# Interface review of a minibinder for ferrous iron transport protein A

Target, ferrous iron transport protein A from Gemmatimonadota: MDVPLRQAVELERIDAPNDEVEPLLERGILPGCKLRRVRNSPTGDPIISVEGTLLALRRESAAQLFVRKI

Starting minibinder, 81 residues: SEVNSIIADLVKTVFNILGPGKPSKKQKKKAEKVAEKTIKKLKKMGYSPDEIVKALMKVPGLDSRKHRIFLLLIINKVFNQ

A model of the two together, with the target as the first chain:
């Protein structure tokens, strides 16, 4: 997921094996959900908004999110 | 469309197998087999994983995140084997 800060995007897919996909889906990161990159944590991991709920993701997990601009 | 109809029928079948509560291991295995067969058929017909996922997200009444996740994981399995 490589988008400007605060830009609203829609998740198209998660490009990863199922053992990496399932935890993301369980956190509500589903195809069609609205995402925003809100800020980075002190370690550089992104903090994203998923349908208005803030989540911290490792950079590796965020890189697996394929999005389209809204 | 044909993919939308096939996926809607699959959702109904999977929903009936899994039931309203926590599914047993046997129920999960049966639902998985049915779903894999259908998704492999759609793949052979030339549908992309994105097309199948879009059809899944259009199904009315699929409110259970757990059932959506179940089917999303099977789609990913079939296309990433």
């Amino acid at each position: 997921m490589d988008v400007p800060l605060r830009q609203a995007v829609e998740l198209e897919r998660i490009d990863a094996p199922n053992d990496e996909v399932e935890p993301l889906l369980e956190r509500g990161i589903l195809p069609g959900c609205k995402l925003r990159r809100v800020r980075n944590s002190p370690t550089g991991d992104p903090i994203i908004s998923v349908e208005g709920t803030l989540l911290a993701l490792r950079r590796e997990s965020a890189a697996q999110l394929f999005v389209r601009k809204i | 469309s044909e993919v939308n109809s096939i996926i809607a029928d699959l959702v109904k079948t999977v929903f009936n197998i899994l039931g309203p509560g926590k599914p047993s291991k046997k129920q999960k295995k049966k639902a998985e087999k049915v779903a894999e067969k259908t998704i492999k058929k759609l793949k052979k017909m030339g549908y992309s994983p994105d097309e199948i996922v879009k059809a899944l997200m259009k199904v009315p009444g699929l409110d259970s995140r757990k059932h959506r996740i179940f089917l999303l994981l099977i789609i990913n399995k079939v296309f990433n084997q």

The target site combines a helical face running from Asn18 to Glu26, a loop carrying Leu30 and Pro31, and a neighbouring strand. At the start, Val53 on the binder's third helix rests on target Pro31. On its fourth helix, Ile69, Leu72 and Leu73 gather around target Leu25, while Asn76 hydrogen-bonds to target Asn18 and the Ala16 backbone.

None of these binders has been made or assayed; all structures and binding effects are predictions. Every replacement is in the binder, and each variant is compared with the baseline, the best design up to that point.

## p.Arg65Ala, p.Arg68Gly, p.Ile69Val and p.Asn76Glu

Both arginines only graze the target, Ile69 lies against target Leu25 and Glu26, and Asn76 supplies hydrogen bonds. Predicted affinity falls sharply, and no reliable binding pose emerges. Glutamate cannot donate hydrogen bonds as asparagine does, and glycine may loosen the helix, but the individual effects are unresolved.

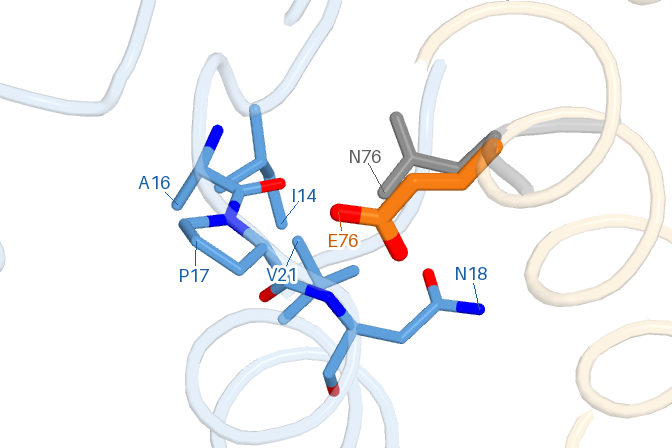
The p.Asn76Glu replacement, overlaid on the baseline pose, with the old side chain gray, the new one orange and target residues, including Ala16 and Asn18, blue. Here and below, any dashes link polar atoms that lie close in one sampled model; a bond that most other predictions lack is treated as absent in the text.

## p.Leu72His

Binder Leu72 sits against target Leu25 and Pro31. Histidine brings a predicted loss. It keeps these contacts, so the likely cost is placing a polar ring on a nonpolar surface.

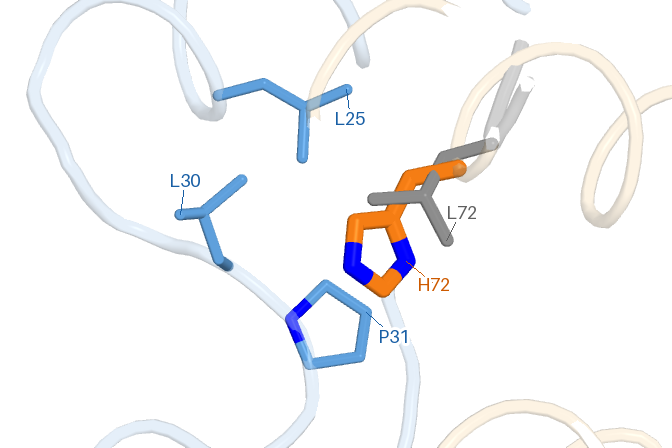
The p.Leu72His replacement beside target Leu25, Leu30 and Pro31.

## p.Asp50Lys and p.Ile52Ala

Binder Asp50 just reaches target Arg13, and Ile52 has no lasting target contact. Predicted affinity rises, and both replacements enter the baseline.

Lys50 forms a salt bridge with target Glu10 and lies against Gly32. The binder shifts, moving Asn76 from the backbone of target Ala16 to that of Ile14. The new charge pair is the likeliest benefit, although neither replacement is tested alone.

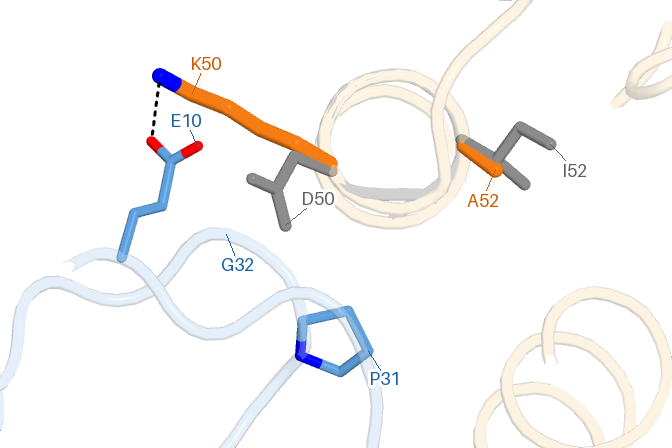
The p.Asp50Lys and p.Ile52Ala replacements with target Glu10, Pro31 and Gly32, the old binder overlaid on the new pose.

## p.Lys50Ser, p.Leu73His, p.Asn76Ser and p.Asn80Tyr

Binder Lys50 pairs with target Glu10, and Leu73 covers the target helix. Both asparagines bond to the target Ile14 backbone, and Asn80 also to target Arg13. The predicted loss is large, with no dependable pose. Disturbing charge pairing, packing and hydrogen bonding together probably leaves too little to hold the binder.

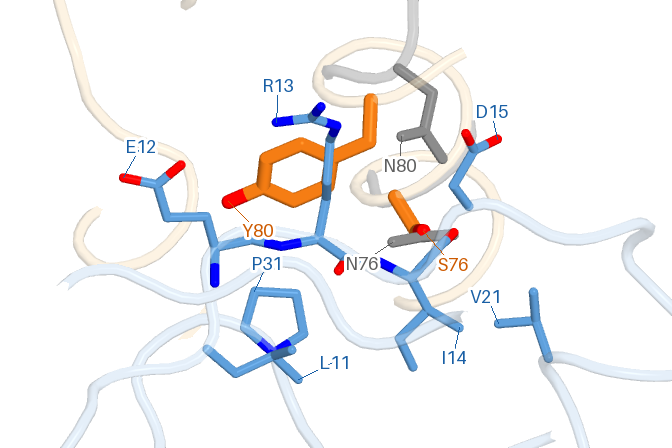
The p.Asn80Tyr and p.Asn76Ser replacements, overlaid on the baseline pose near target Arg13 and Ile14.

## p.Lys50Ala, p.Ile69Met, p.Leu72Met and p.Asn76His

Binder Lys50 holds target Glu10, Ile69 and Leu72 share target Leu25, and Asn76 bonds to target Ile14. Predicted affinity falls steeply.

His76 still bonds to the target backbone, but the salt bridge disappears, Met72 moves to target Leu30, and binder Leu73 loses target Asn18 and Val21. These changes may outweigh what histidine provides.

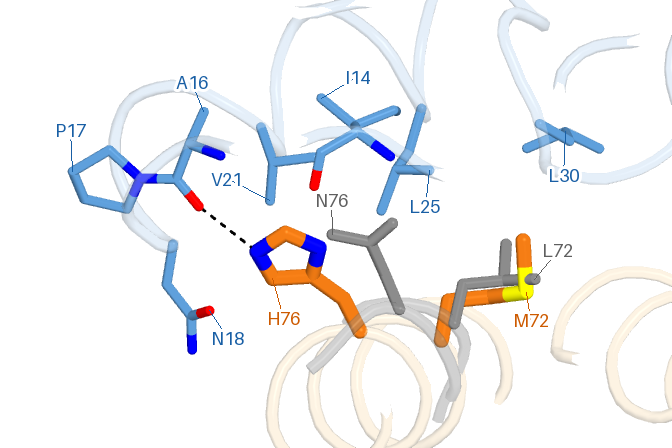
The p.Asn76His and p.Leu72Met replacements among target Ile14, Ala16, Leu25 and Leu30.

## p.Pro49Ile

Binder Pro49 brushes target Glu12 and Pro31. With isoleucine, predicted affinity falls. Ile49 makes fuller contact with target Pro31, and binder Met57 reaches target Leu30, so the contacts do not explain the loss.

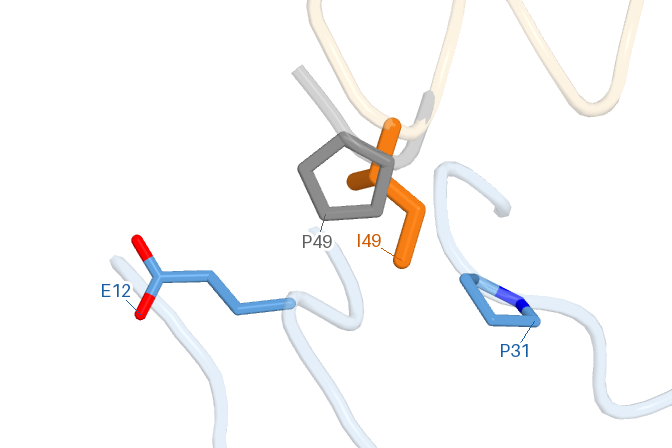
The p.Pro49Ile replacement next to target Glu12 and Pro31.

## p.Leu72Val

Binder Leu72 rests on target Leu25. Shortening it gives a predicted gain, and Val72 joins the baseline. Valine keeps that contact, while binder Val53 and Asn80 lose some packing. The smaller side chain may fit more easily, though no new contact accounts for the gain.

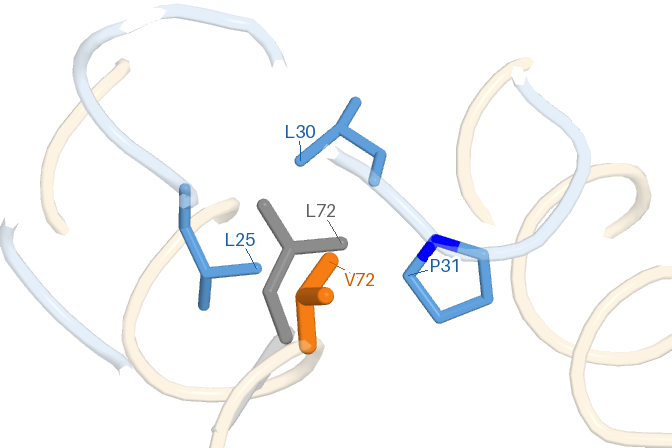
The p.Leu72Val replacement facing target Leu25, Leu30 and Pro31.

## p.Asn76Ile and p.Asn80Lys

Both binder asparagines hydrogen-bond to the target Ile14 backbone, with Asn80 also engaging target Arg13. A large predicted loss follows.

Ile76 settles against target Leu25 and Pro31, and Lys80 bonds to the target Ala16 backbone. These contacts apparently cannot substitute for the amides' hydrogen bonds along the strand.

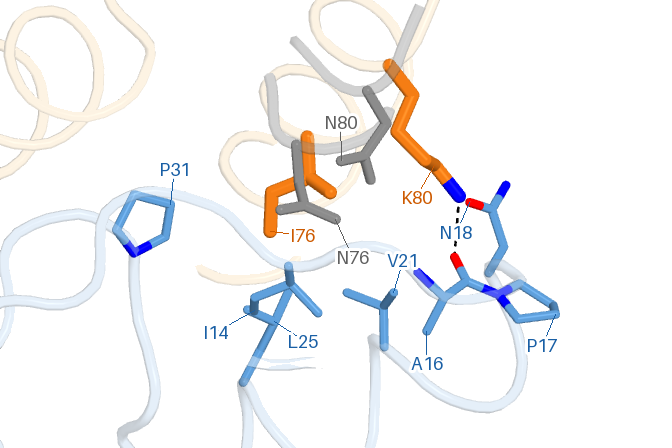
The p.Asn80Lys and p.Asn76Ile replacements with target Ile14, Ala16, Leu25 and Pro31.

## p.Pro49Val, p.Ala52Ile, p.Val72Leu and p.Ile74Ala

Binder Pro49 now lies on target Pro31 and Val72 on target Leu25; positions 52 and 74 make no consistent target contact. Predicted affinity rises, and all four replacements carry forward, restoring the original Ile52 and Leu72.

Val49 spans target Glu12 and Pro31, and binder Arg65 gains a salt bridge to target Glu26. Both features plausibly help, but the combination does not show that leucine beats valine at position 72.

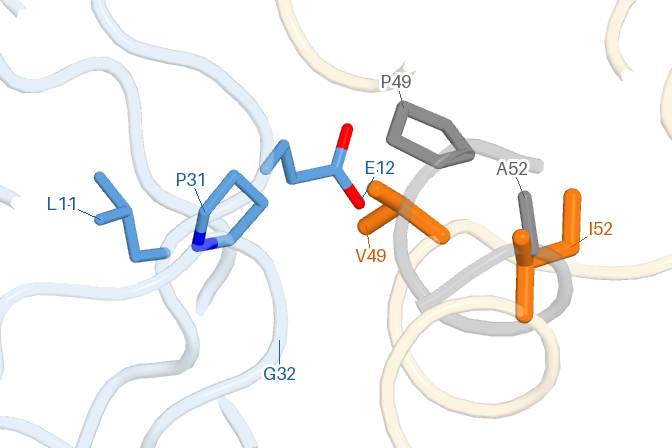
The p.Pro49Val and p.Ala52Ile replacements, shown with target Glu12 and Pro31.

## p.Ile69Arg and p.Phe79Tyr

Binder Ile69 contacts target Glu22 and Leu25, while Phe79 skims target Glu12 and Arg13. Predicted affinity falls heavily, and the binder cannot be placed with confidence. Despite the nearby glutamates, arginine may cover target Leu25 poorly; the tyrosine could also contribute.

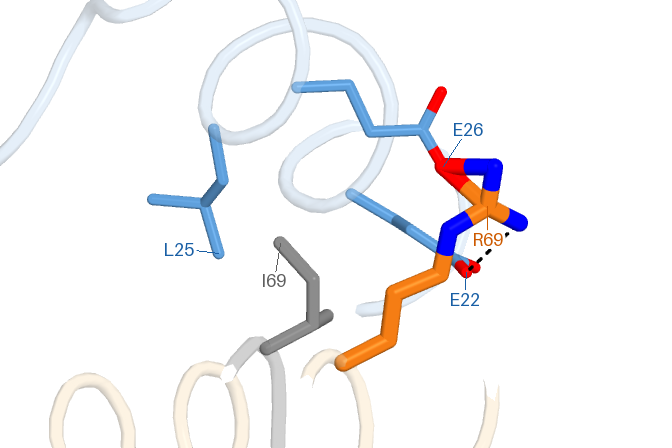
The p.Ile69Arg replacement near target Glu22, Leu25 and Glu26.

## p.Lys50Tyr, p.Leu72Tyr, p.Leu73Gln and p.Phe79Val

Binder Lys50 pairs with target Glu10, both leucines meet the target helix, and Phe79 sits at the margin. This variant shows a large predicted loss.

Tyr50 keeps only target Gly32, Gln73 keeps only target Leu25, and Tyr72 extends to target Leu30. The missing salt bridge and reduced helix coverage are probable causes.

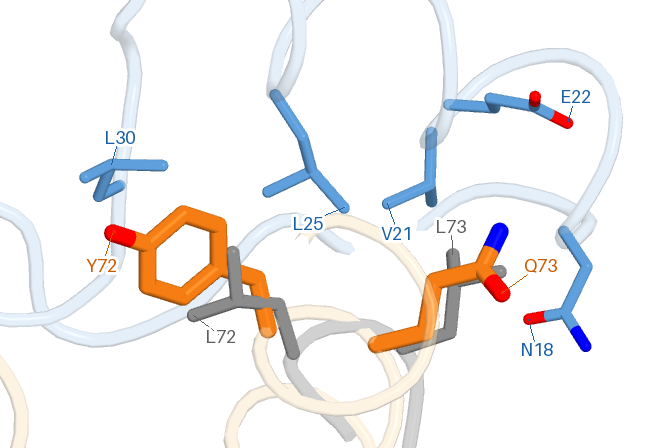
The p.Leu73Gln and p.Leu72Tyr replacements beside target Asn18, Val21, Leu25 and Leu30.

## p.Lys50Met, p.Val53Leu, p.Leu72Gln and p.Asn80Tyr

The original side chains engage target Glu10, Pro31, Leu25 and Arg13, respectively. Predicted affinity falls far below the baseline, and the pose is uncertain. Methionine lacks lysine's charge, glutamine adds polarity and tyrosine removes an amide; any of these could matter.

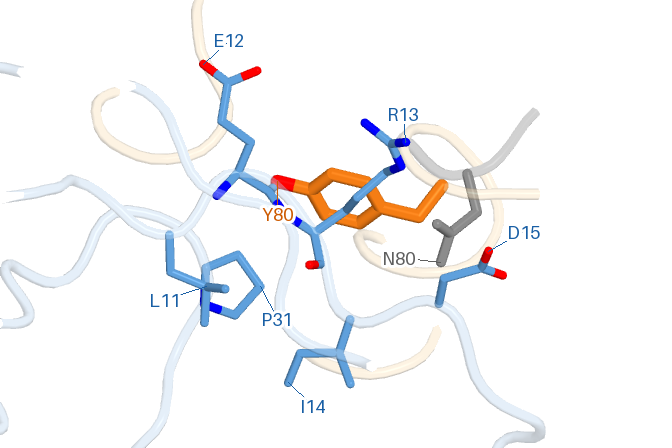
The p.Asn80Tyr replacement, overlaid on the baseline pose by target Arg13 and Ile14.

## p.Ile69Ala and p.Leu72Phe

Binder Ile69 and Leu72 both cover target Leu25. Replacing them produces a large predicted loss. Ala69 hardly reaches that leucine, Phe72 spreads onto target Leu30, and binder Arg65 loses its salt bridge. Added bulk at one position seems unable to make up for bulk removed at the other.

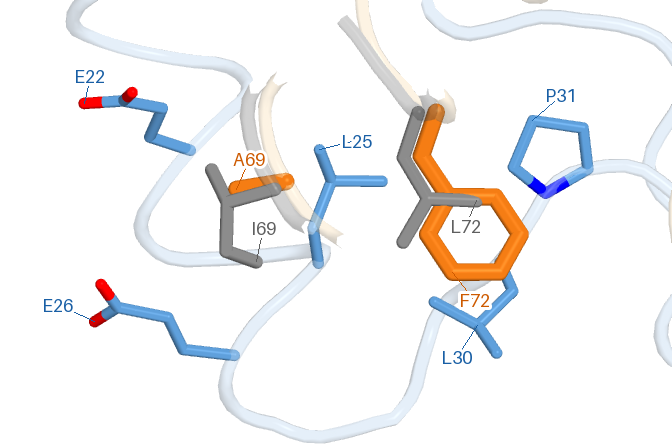
The p.Leu72Phe and p.Ile69Ala replacements around target Glu22, Leu25 and Leu30.

## p.Val49Ser

Binder Val49 touches target Glu12 and Pro31. Predicted affinity falls with serine. It hydrogen-bonds to the target Glu12 backbone, but valine's packing and the binder Arg65 salt bridge vanish. Nonpolar contact appears more valuable here than the new bond, which must compete with water.

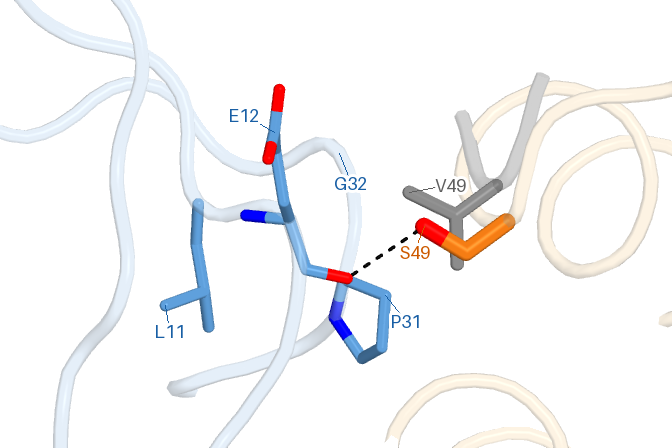
The p.Val49Ser replacement alongside target Glu12 and Pro31.

## p.Met57Ile and p.Ile69Met

Binder Met57 grazes target Leu30, and Ile69 lies against target Glu22 and Leu25. Predicted affinity is essentially unchanged, and the baseline stays.

Met69 adds contact with target Glu26, while binder Arg65 loses its salt bridge, Leu72 leaves target Leu25 and Ile57 has no stable target contact. These effects may roughly cancel.

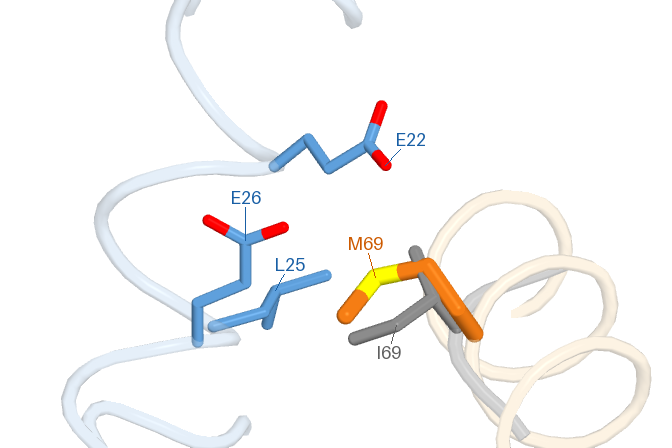
The p.Ile69Met replacement against target Glu22, Leu25 and Glu26.

## p.Val49Leu, p.Lys50Ala, p.Leu73Glu and p.Asn76Arg

Binder Val49, Lys50 and Asn76 engage the target strand, and Leu73 covers the target helix. The result is a large predicted loss, with no credible pose. Possible causes include removing the partner of target Glu10 and placing a negative charge beside target Glu22.

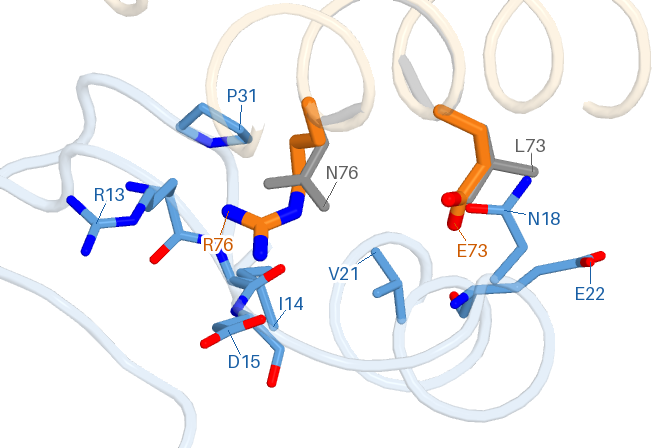
The p.Asn76Arg and p.Leu73Glu replacements, overlaid on the baseline pose near target Ile14, Val21 and Glu22.

## p.Val49Phe

Binder Val49 lies across target Glu12 and Pro31. Predicted affinity falls sharply. Phe49 meets target Arg13 and Pro31 in a shifted pose, and binder Lys50 loses target Glu10 and Gly32. The ring is probably too large for the arrangement that supports that salt bridge.

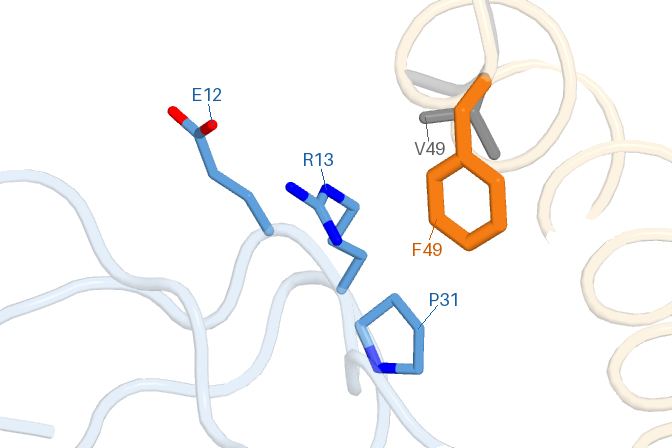
The p.Val49Phe replacement with target Glu12, Arg13 and Pro31, the old binder overlaid on the new pose.

## p.Val49His, p.Lys50Gln, p.Leu72Met and p.Asn80Val

Binder Val49, Lys50 and Asn80 line the target strand from Glu10 to Ile14, while Leu72 meets target Leu25. The predicted loss is large.

The binder shifts, with His49 bonding to target Asp15 and Met72 moving to target Pro31. Its salt bridges and hydrogen bonds to target Ile14 disappear, which likely costs more than the new contacts return.

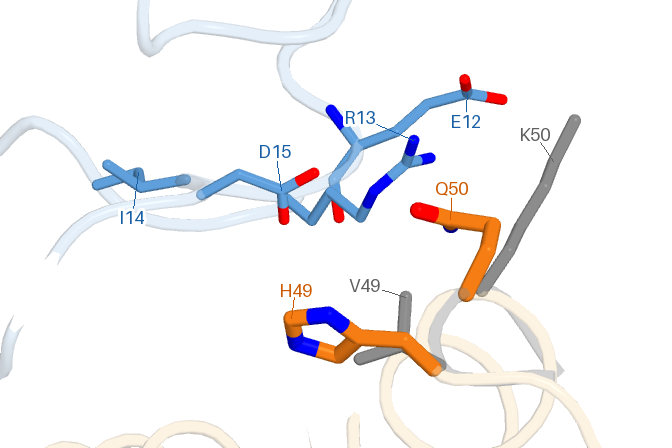
The p.Val49His and p.Lys50Gln replacements with target Glu12, Arg13 and Asp15, the old binder overlaid on the new pose.

## The design carrying p.Pro49Val, p.Asp50Lys and p.Ile74Ala

The best design overall differs from the start by these three replacements and has much higher predicted affinity, with a confidently modelled interface.

Its sequence: SEVNSIIADLVKTVFNILGPGKPSKKQKKKAEKVAEKTIKKLKKMGYSVKEIVKALMKVPGLDSRKHRIFLLLAINKVFNQ

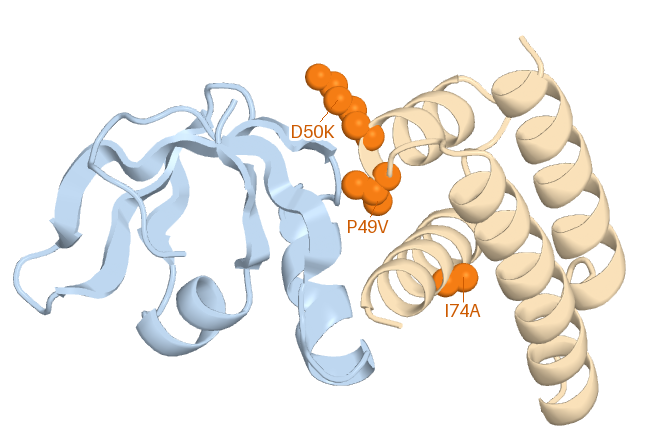
The whole complex, with the target pale blue, the binder pale orange and side chains that differ from the start as orange spheres.

## What this target wants from a binder

The predictions favor aliphatic side chains at binder positions 69, 72 and 73 around target Leu25, with Val53 on target Pro31. Position 69 carries isoleucine and appears to tolerate methionine. Position 72 suits leucine or valine, with valine ahead in their only isolated comparison. Leu73 reaches broadly across the target helix, though it is never varied alone.

Along the target strand, the models favor compact, nonpolar Val49, a positive Lys50 opposite target Glu10, and Asn76 and Asn80 bonding to the target Ile14 backbone. Binder Arg65 adds a salt bridge to target Glu26, but one variant loses it at little predicted cost.

Single replacements argue against serine, isoleucine and especially phenylalanine at binder position 49, and against histidine at 72. Combined replacements suggest, less directly, keeping the charge at 50 and the amides at 76 and 80, and avoiding charged or polar side chains at 69 and 73.